# Shaping an antibody Fv against a DUF1874 protein

The target is a DUF1874 domain-containing protein from Fervidicoccus sp.: MAERRRLVILNALPLNSIPLTHFCVDVKRIDTDFLRHLAKEAKSINAEIANYIRHEATVKLLNQLLNLSLEPSSGLYQWREGDRIVVITLKKPIRGQEVSEVKPEDLDIFHVYVSEVCY

The starting antibody Fv: VH: EVQLVESGGGLVKPGGSLRLSCAASGFTLSDHLSNWVRQAPGKGLEWVGRIRSKANGGPTDYAAPVKGRFTISRDDSKNTLYLQMNSLKSEDTAVYYCTTAILNRKNGRSIFYWGQGTLVTVSS VL: QSVLTQPPSVSGAPGQRVTISCTGSSSNIGIEPGVYWYQQLPGTAPKLIIYGEGERPSGVPDRFSASKSGPSASLAITGLQAEDEADYYCQSFDVWLGNASVFGTGTKVTVL

Computed backbone of the complex, before any changes:
Amino acid sequence: MAERRRLVILNALPLNSIPLTHFCVDVKRIDTDFLRHLAKEAKSINAEIANYIRHEATVKLLNQLLNLSLEPSSGLYQWREGDRIVVITLKKPIRGQEVSEVKPEDLDIFHVYVSEVCY
Amino acid sequence: EVQLVESGGGLVKPGGSLRLSCAASGFTLSDHLSNWVRQAPGKGLEWVGRIRSKANGGPTDYAAPVKGRFTISRDDSKNTLYLQMNSLKSEDTAVYYCTTAILNRKNGRSIFYWGQGTLVTVSS
Amino acid sequence: QSVLTQPPSVSGAPGQRVTISCTGSSSNIGIEPGVYWYQQLPGTAPKLIIYGEGERPSGVPDRFSASKSGPSASLAITGLQAEDEADYYCQSFDVWLGNASVFGTGTKVTVL
Repeated sequence: MAERRRLVILNALPLNSIPLTHFCVDVKRIDTDFLRHLAKEAKSINAEIANYIRHEATVKLLNQLLNLSLEPSSGLYQWREGDRIVVITLKKPIRGQEVSEVKPEDLDIFHVYVSEVCY
Repeated sequence: EVQLVESGGGLVKPGGSLRLSCAASGFTLSDHLSNWVRQAPGKGLEWVGRIRSKANGGPTDYAAPVKGRFTISRDDSKNTLYLQMNSLKSEDTAVYYCTTAILNRKNGRSIFYWGQGTLVTVSS
Repeated sequence: QSVLTQPPSVSGAPGQRVTISCTGSSSNIGIEPGVYWYQQLPGTAPKLIIYGEGERPSGVPDRFSASKSGPSASLAITGLQAEDEADYYCQSFDVWLGNASVFGTGTKVTVL
């Protein structure tokens, strides 16, 4: 089970989960078409798709977009070198109102690359 | 001055073993990710494997053709990288290079430094 | 199985410009910040000539430049000189392979 590759879905990158004293972070804004491509690649190579998003409406949208069965998660992400990371955030804050539906245009989506080598 | 010097190449029969060394100077090897890369005669460059920095726990990874036969290690007290090659095959014949990624702090980009290479010939 | 595709050869007369393509995928060149380029003269070790987003190591002339677009990268040599006759390799890192190095197939540059 060691070295199974991961596509990791986060709402934020927790810097304190990275056990390096010096590292580089590269961040690229991506769209939903590229996110679908990443999910298809992950499935084709039998990579783990690990969700750490707690917000239920966002997870529901991701399942529809990516044809997955993710569960909302309150687990703590621990970085592992080689993780392919996607950070997904809502453009508008949630203010205690019930949010029953999230649309693709409501999201900011980032590909995040953490490495001890600064390419 | 950063230097990497490979040694230990030679002629070996199929099924044999050989250990390559890569002596580093001008920097602390264990602070960095290092690779072994090989080049068969008249062919291109092929990644063999790597060892990550001590800060990242020093895990190793290998290309499929060598997995289970080759082992990368590092001796921090000697500032030296090793490649142990077992169960050698004729297709392992190549010049073997060590290479280390070192951050250029002036621009925030890593430079890969290479040794001169050492030739391994696997032949009956 | 990540391999970056390069043309087997390109040629040019002295003073001309040549370009070398390097084609990968969205898991390497298409997502990585930079692409590395090496020059290998006959009988010698590879020499790094481009790193990062087109940076040149000390001593590499500015007639070497690089660019990338999507899953493809390009090395350009302007003012081609006899000493540029060599093999050239690109390098990227495949995110699905834990950033394992992937190399191009190599391009021989011939100076006519």

The site spans the target's strands (including K28, R84, H111 and Y113), helical residues F34 and E41, loops around R5, T21 and E81, and the tail from E116 to Y119. Antibody residues are always marked heavy-chain or light-chain and numbered sequentially along each chain; unmarked residues are the target's. Every structure and effect on binding here is computed, not measured.

## Around the target's tail

Q: Is the mutant with P to Y at light-chain position 33 predicted to bind more strongly than the start?

A: Yes, it is predicted to be stronger, and we carry it forward. This CDR-L1 proline lies against D26 and Y119; tyrosine keeps only Y119. Next door, light-chain E32 trades its hydrogen bond to Y113 for one to H111 and a salt bridge with R84, so the benefit may come from repositioning the loop.

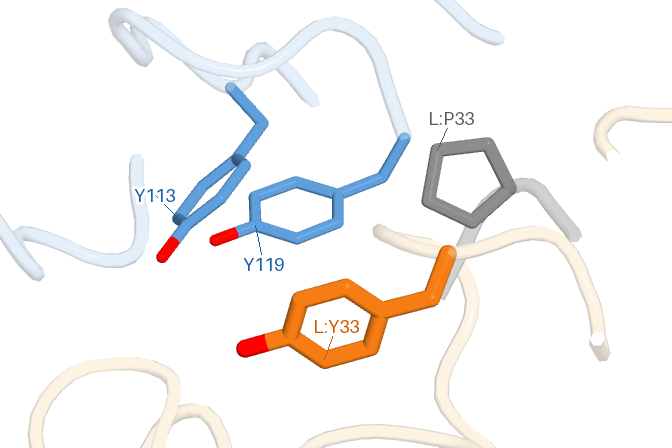
P to Y at light-chain position 33 near Y113 and Y119, with the old side chain (gray) overlaid on the new pose, the new one orange and target residues blue. The close-ups each come from a single predicted structure, whose polar contacts are dashed; only those that persist from model to model count as bonds in the text.

Q: What is predicted to happen to complex formation with S to R at heavy-chain position 110, S to G at light-chain position 26 and G to Q at light-chain position 52?

A: It is predicted to be strongly disfavoured, and no reliable pose emerges. Beforehand, heavy-chain S110 hydrogen-bonds to the C118 backbone, and light-chain S26 to H37, E41 and R84. Arginine may crowd the tail and glycine lacks a hydroxyl, but we cannot separate the replacements.

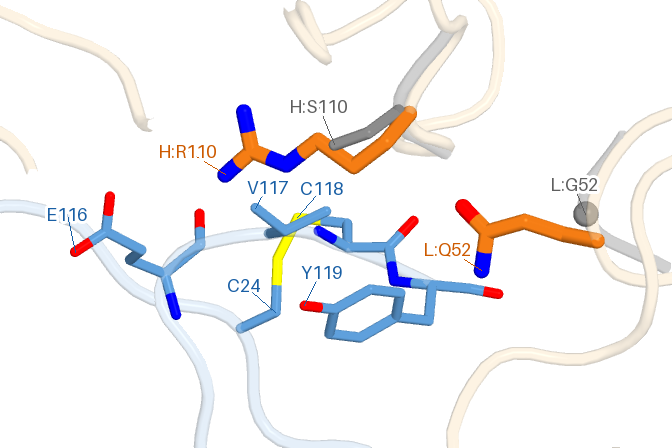
S to R at heavy-chain position 110 and G to Q at light-chain position 52, overlaid on the earlier pose near C118 and Y119.

Q: Which is predicted to bind more strongly: the best design so far, or the mutant with S to G at heavy-chain position 53, L to G at heavy-chain position 103 and E to D at light-chain position 53?

A: Neither; they are predicted to be about equal, and the mutant is set aside. Heavy-chain G53 keeps the backbone hydrogen bond to E116. The serine's side-chain bond to E116, the leucine's contact with C118 and the glutamate's salt bridge with K28 disappear, suggesting that none is essential.

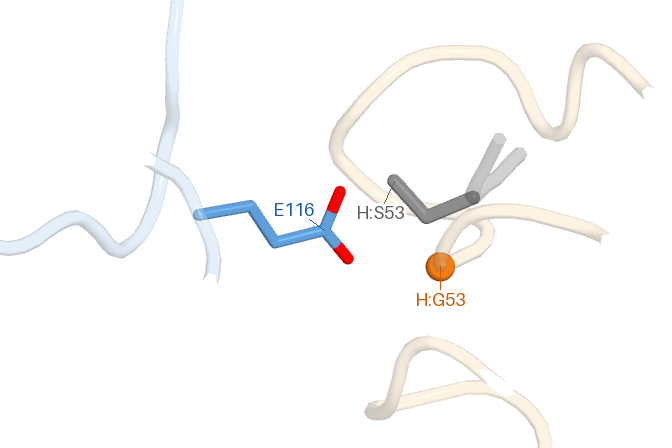
S to G at heavy-chain position 53, beside E116.

Q: True or false: predicted binding weakens with L to I at heavy-chain position 33, R to Y at heavy-chain position 109 and I to F at light-chain position 31.

A: True, predicted binding is far weaker, with no dependable pose. Heavy-chain L33 rests on V117, while heavy-chain R109 only grazes the target. Light-chain I31 nestles among K28, F34 and H111, where a phenyl ring may be too bulky.

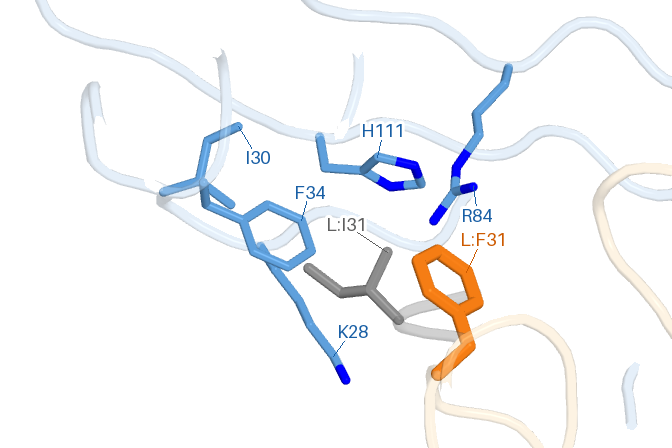
I to F at light-chain position 31, among K28, F34 and H111.

## CDR-H2 and the light-chain loops

Q: Is stronger binding predicted for S to E at heavy-chain position 53 with Y to S at light-chain position 33?

A: No, it is predicted to be much weaker. The glutamate hydrogen-bonds to T21 but brings negative charge close to E116, probably causing repulsion. The new serine touches Y113 as well as Y119, yet nearby light-chain I31 loses K28 and F34.

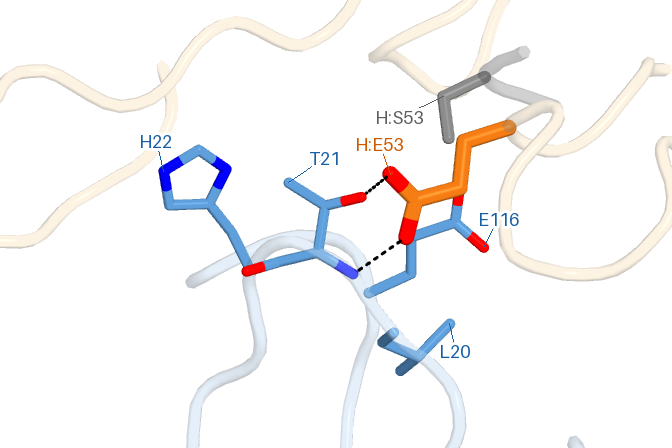
S to E at heavy-chain position 53, near T21 and E116.

Q: How is complex formation expected to respond to N to V at heavy-chain position 56, G to M at light-chain position 34 and W to D at light-chain position 96?

A: It is predicted to be heavily disfavoured, and the pose is uncertain. Valine cannot reproduce the asparagine's hydrogen bonds to E81 and E116. Methionine adds bulk where glycine bonds to the Y119 backbone, and aspartate puts charge where tryptophan meets nonpolar A42, I45 and A47. Any of these could contribute.

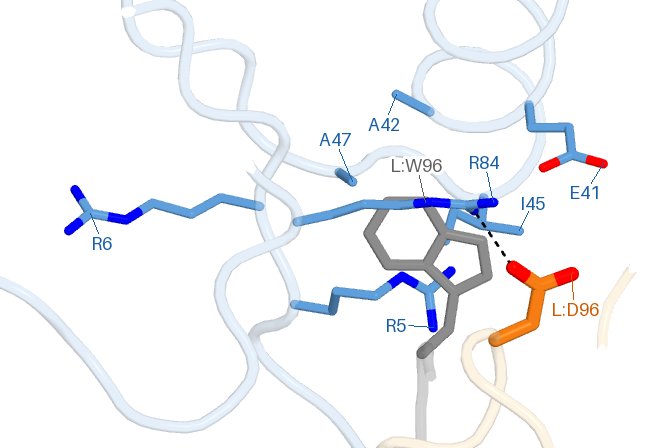
W to D at light-chain position 96, near R5, A42, I45 and R84.

Q: How does S to V at heavy-chain position 53 with G to V at light-chain position 34 rank against the best design so far?

A: The best design so far is predicted to bind more strongly. Heavy-chain V53 keeps its backbone bond to E116 but offers no hydroxyl. Light-chain V34 leans on Y119 without glycine's backbone bond. Nonpolar contact apparently fails to repay the lost hydrogen bonds.

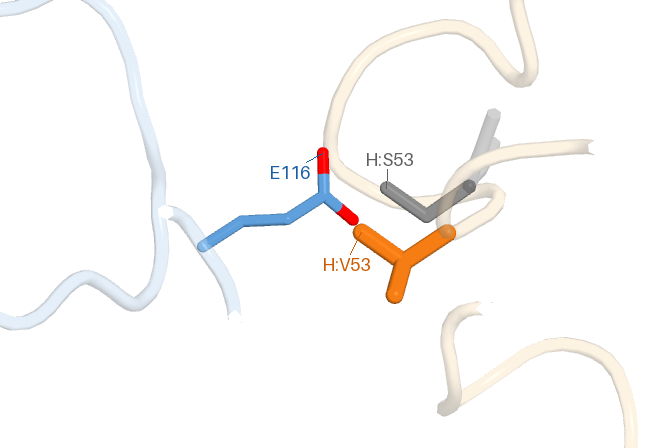
S to V at heavy-chain position 53, beside E116.

Q: True or false: K to E at heavy-chain position 106 with W to L at light-chain position 96 weakens predicted binding.

A: False; predicted binding improves, and both are kept. Heavy-chain position 106 makes no lasting contact either way. The leucine in CDR-L3 retains R5 but gives up the tryptophan's wider patch, including I45 and R84, while heavy-chain A55 gains a backbone hydrogen bond to T21. The Fv may settle differently, since local contacts do not explain the gain.

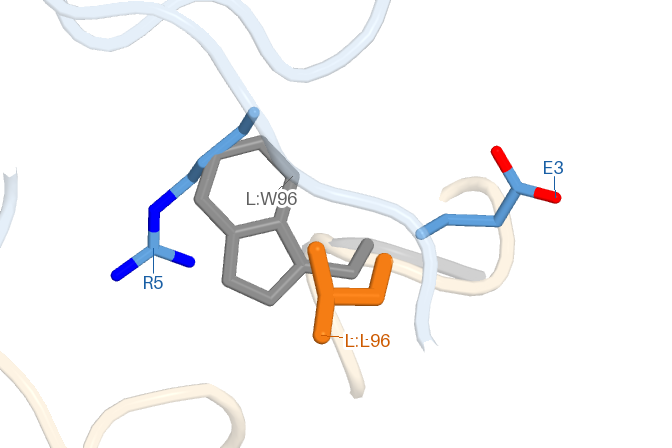
W to L at light-chain position 96 near E3 and R5, with the old binder overlaid on the new pose.

Q: Do we expect stronger binding from N to Y at heavy-chain position 56 with I to T at light-chain position 31?

A: No, we expect far weaker binding. Tyrosine reaches W79 and E81 but loses the asparagine's hydrogen bonds to E116 and the backbone of T21 and H22. The smaller, more polar threonine lets go of K28, F34 and H111. Both losses plausibly matter.

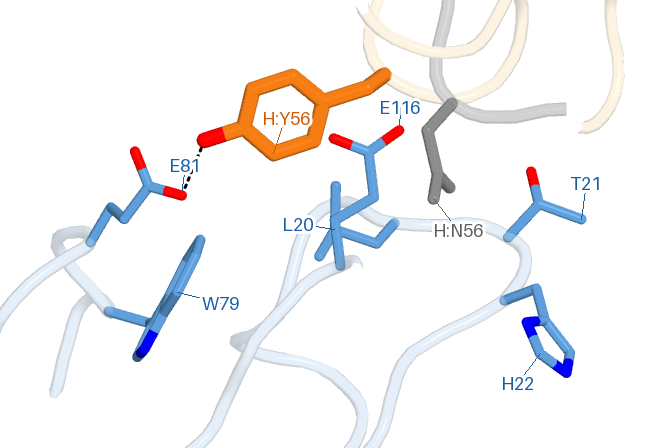
N to Y at heavy-chain position 56, near L20, W79, E81 and E116.

## The surface over V117 and Y119

Q: What are L to D at heavy-chain position 33 and F to M at light-chain position 93 expected to do to complex formation?

A: They are predicted to disfavour it sharply. Aspartate touches E116 and V117 as leucine does, but an acid probably suits neither an acidic nor a nonpolar neighbour. Methionine still meets Y119, though without an aromatic ring.

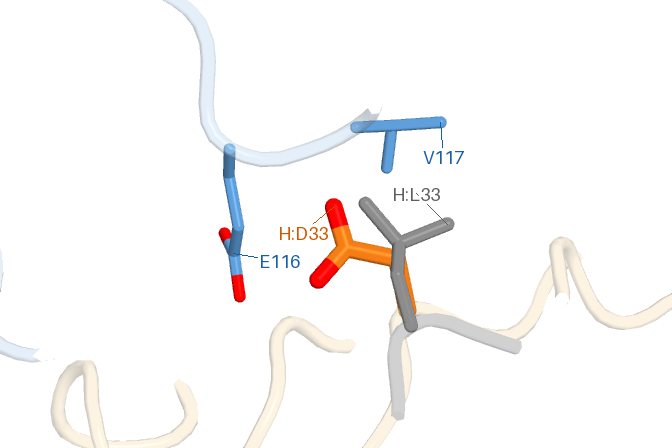
L to D at heavy-chain position 33, beside E116 and V117.

Q: Which is predicted to bind more strongly: the mutant with A to P at heavy-chain position 101 and N to L at light-chain position 99, or the best design so far?

A: The latter, by a wide predicted margin. Leucine stays against Y113 and Y119 but cannot supply the asparagine's hydrogen bond to Y113. Proline keeps V117 and adds Y119, yet may distort CDR-H3, where heavy-chain S110 loses its packing against C118.

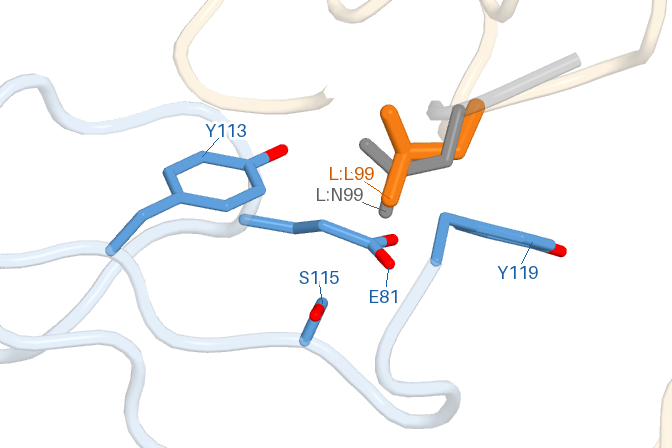
N to L at light-chain position 99, near Y113 and Y119.

## From E81 across the strands to the tail

Q: True or false: the mutant with R to T at heavy-chain position 52 and S to P at light-chain position 27 is predicted to bind less well.

A: True, far less well in the prediction, and the pose moves. Short, neutral threonine loses the arginine's salt bridge with E81, a likely anchor. Light-chain position 27 has no persistent contact before or after, though proline could reshape its loop.

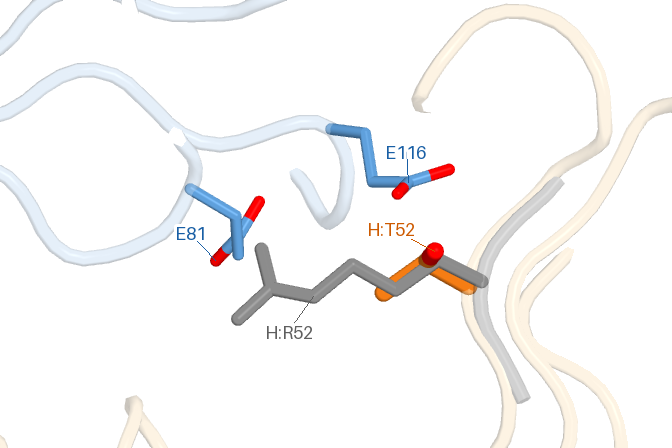
R to T at heavy-chain position 52 near E81 and E116, with the old binder overlaid on the new pose.

Q: Is stronger binding predicted with S to K at heavy-chain position 53, I to P at light-chain position 31 and V to P at light-chain position 95?

A: Yes, predicted binding strengthens, and all three are carried forward. Lysine keeps the backbone bond to E116 and adds hydrogen bonds to H22 and the E116 backbone; its charge should suit this acidic spot. Light-chain P31 preserves contact with F34 and H111 and the backbone bond to K28. Light-chain P95 keeps R5 but leaves Y113. The credit belongs to the set.

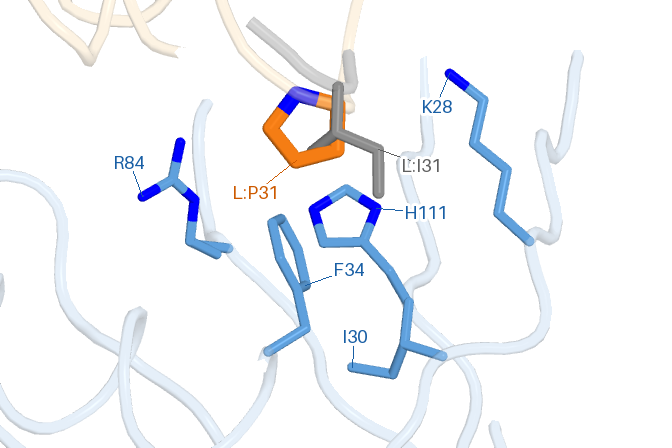
I to P at light-chain position 31, among K28, F34 and H111.

Q: How is complex formation expected to fare with L to P at heavy-chain position 103 and Y to F at light-chain position 33?

A: It is predicted to be essentially unaffected, and neither is kept. Proline loses C118. Phenylalanine drops the hydrogen bond to Y113 but still lies against Y113 and Y119, suggesting that the hydroxyl is dispensable.

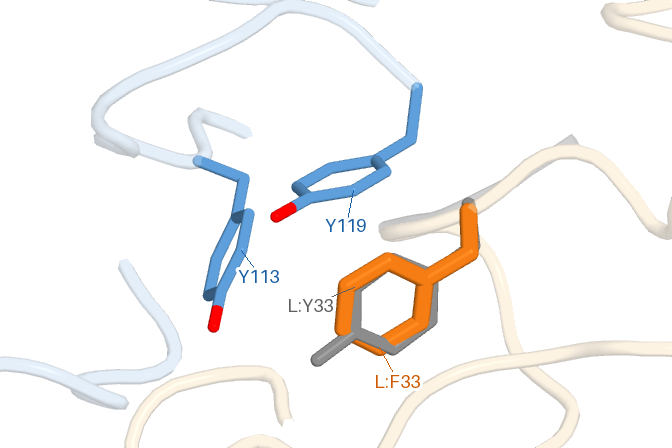
Y to F at light-chain position 33, beside Y113 and Y119.

Q: Where does P to Y at light-chain position 95 with G to S at light-chain position 98 rank against the best design so far?

A: Below it in predicted binding. Tyrosine adds a hydrogen bond to R5 and reaches G82, R84 and Y113, but light-chain E32 loses its salt bridge with R5, perhaps displaced by the ring. Light-chain position 98 only brushes E81 in either form.

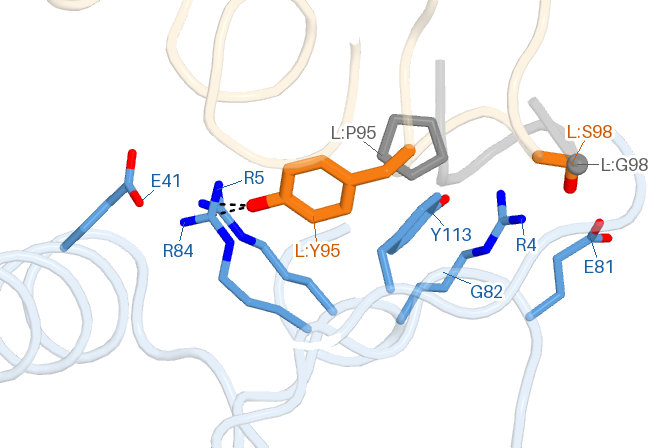
P to Y at light-chain position 95 and G to S at light-chain position 98, near R5, E81, R84 and Y113.

Q: True or false: G to D at light-chain position 34 weakens predicted binding.

A: False; it is predicted to bind about as well, and glycine stays. Aspartate rests against Y119 and, unlike the earlier valine, keeps the backbone hydrogen bond, which may matter more than small size.

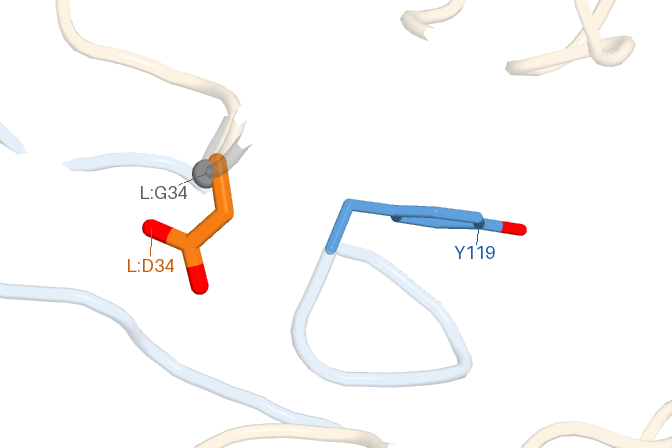
G to D at light-chain position 34, beside Y119.

## The whole interface

The best design, predicted to bind far better than the start, carries heavy-chain K53 and E106 and light-chain P31, Y33, P95 and L96: VH: EVQLVESGGGLVKPGGSLRLSCAASGFTLSDHLSNWVRQAPGKGLEWVGRIRKKANGGPTDYAAPVKGRFTISRDDSKNTLYLQMNSLKSEDTAVYYCTTAILNRENGRSIFYWGQGTLVTVSS VL: QSVLTQPPSVSGAPGQRVTISCTGSSSNIGPEYGVYWYQQLPGTAPKLIIYGEGERPSGVPDRFSASKSGPSASLAITGLQAEDEADYYCQSFDPLLGNASVFGTGTKVTVL

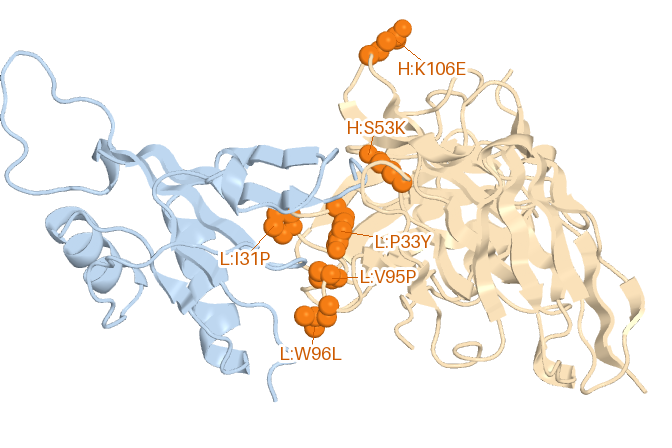
The final complex, with the target pale blue, the binder pale orange and side chains that differ from the start as orange spheres.

What does this target want? Around E81 and E116, the predictions favour positive charge and hydrogen bonding, supplied by heavy-chain R52, K53 and N56. Along the tail, they favour nonpolar heavy-chain L33 against V117, backbone pairing from heavy-chain S110 and light-chain G34, and aromatic rings at light-chain positions 33 and 93.

Toward the strands, the favoured design sets a compact nonpolar residue at light-chain position 31 against F34 and H111. Acidic light-chain E32 pairs with R5 and R84, and polar light-chain N99 bonds to Y113.

The predictions argue against acids near E116, bulk at heavy-chain position 110 or light-chain positions 31 and 95, and trading well-placed polar bonds for extra packing. Most of these lessons are inferences from replacements made together.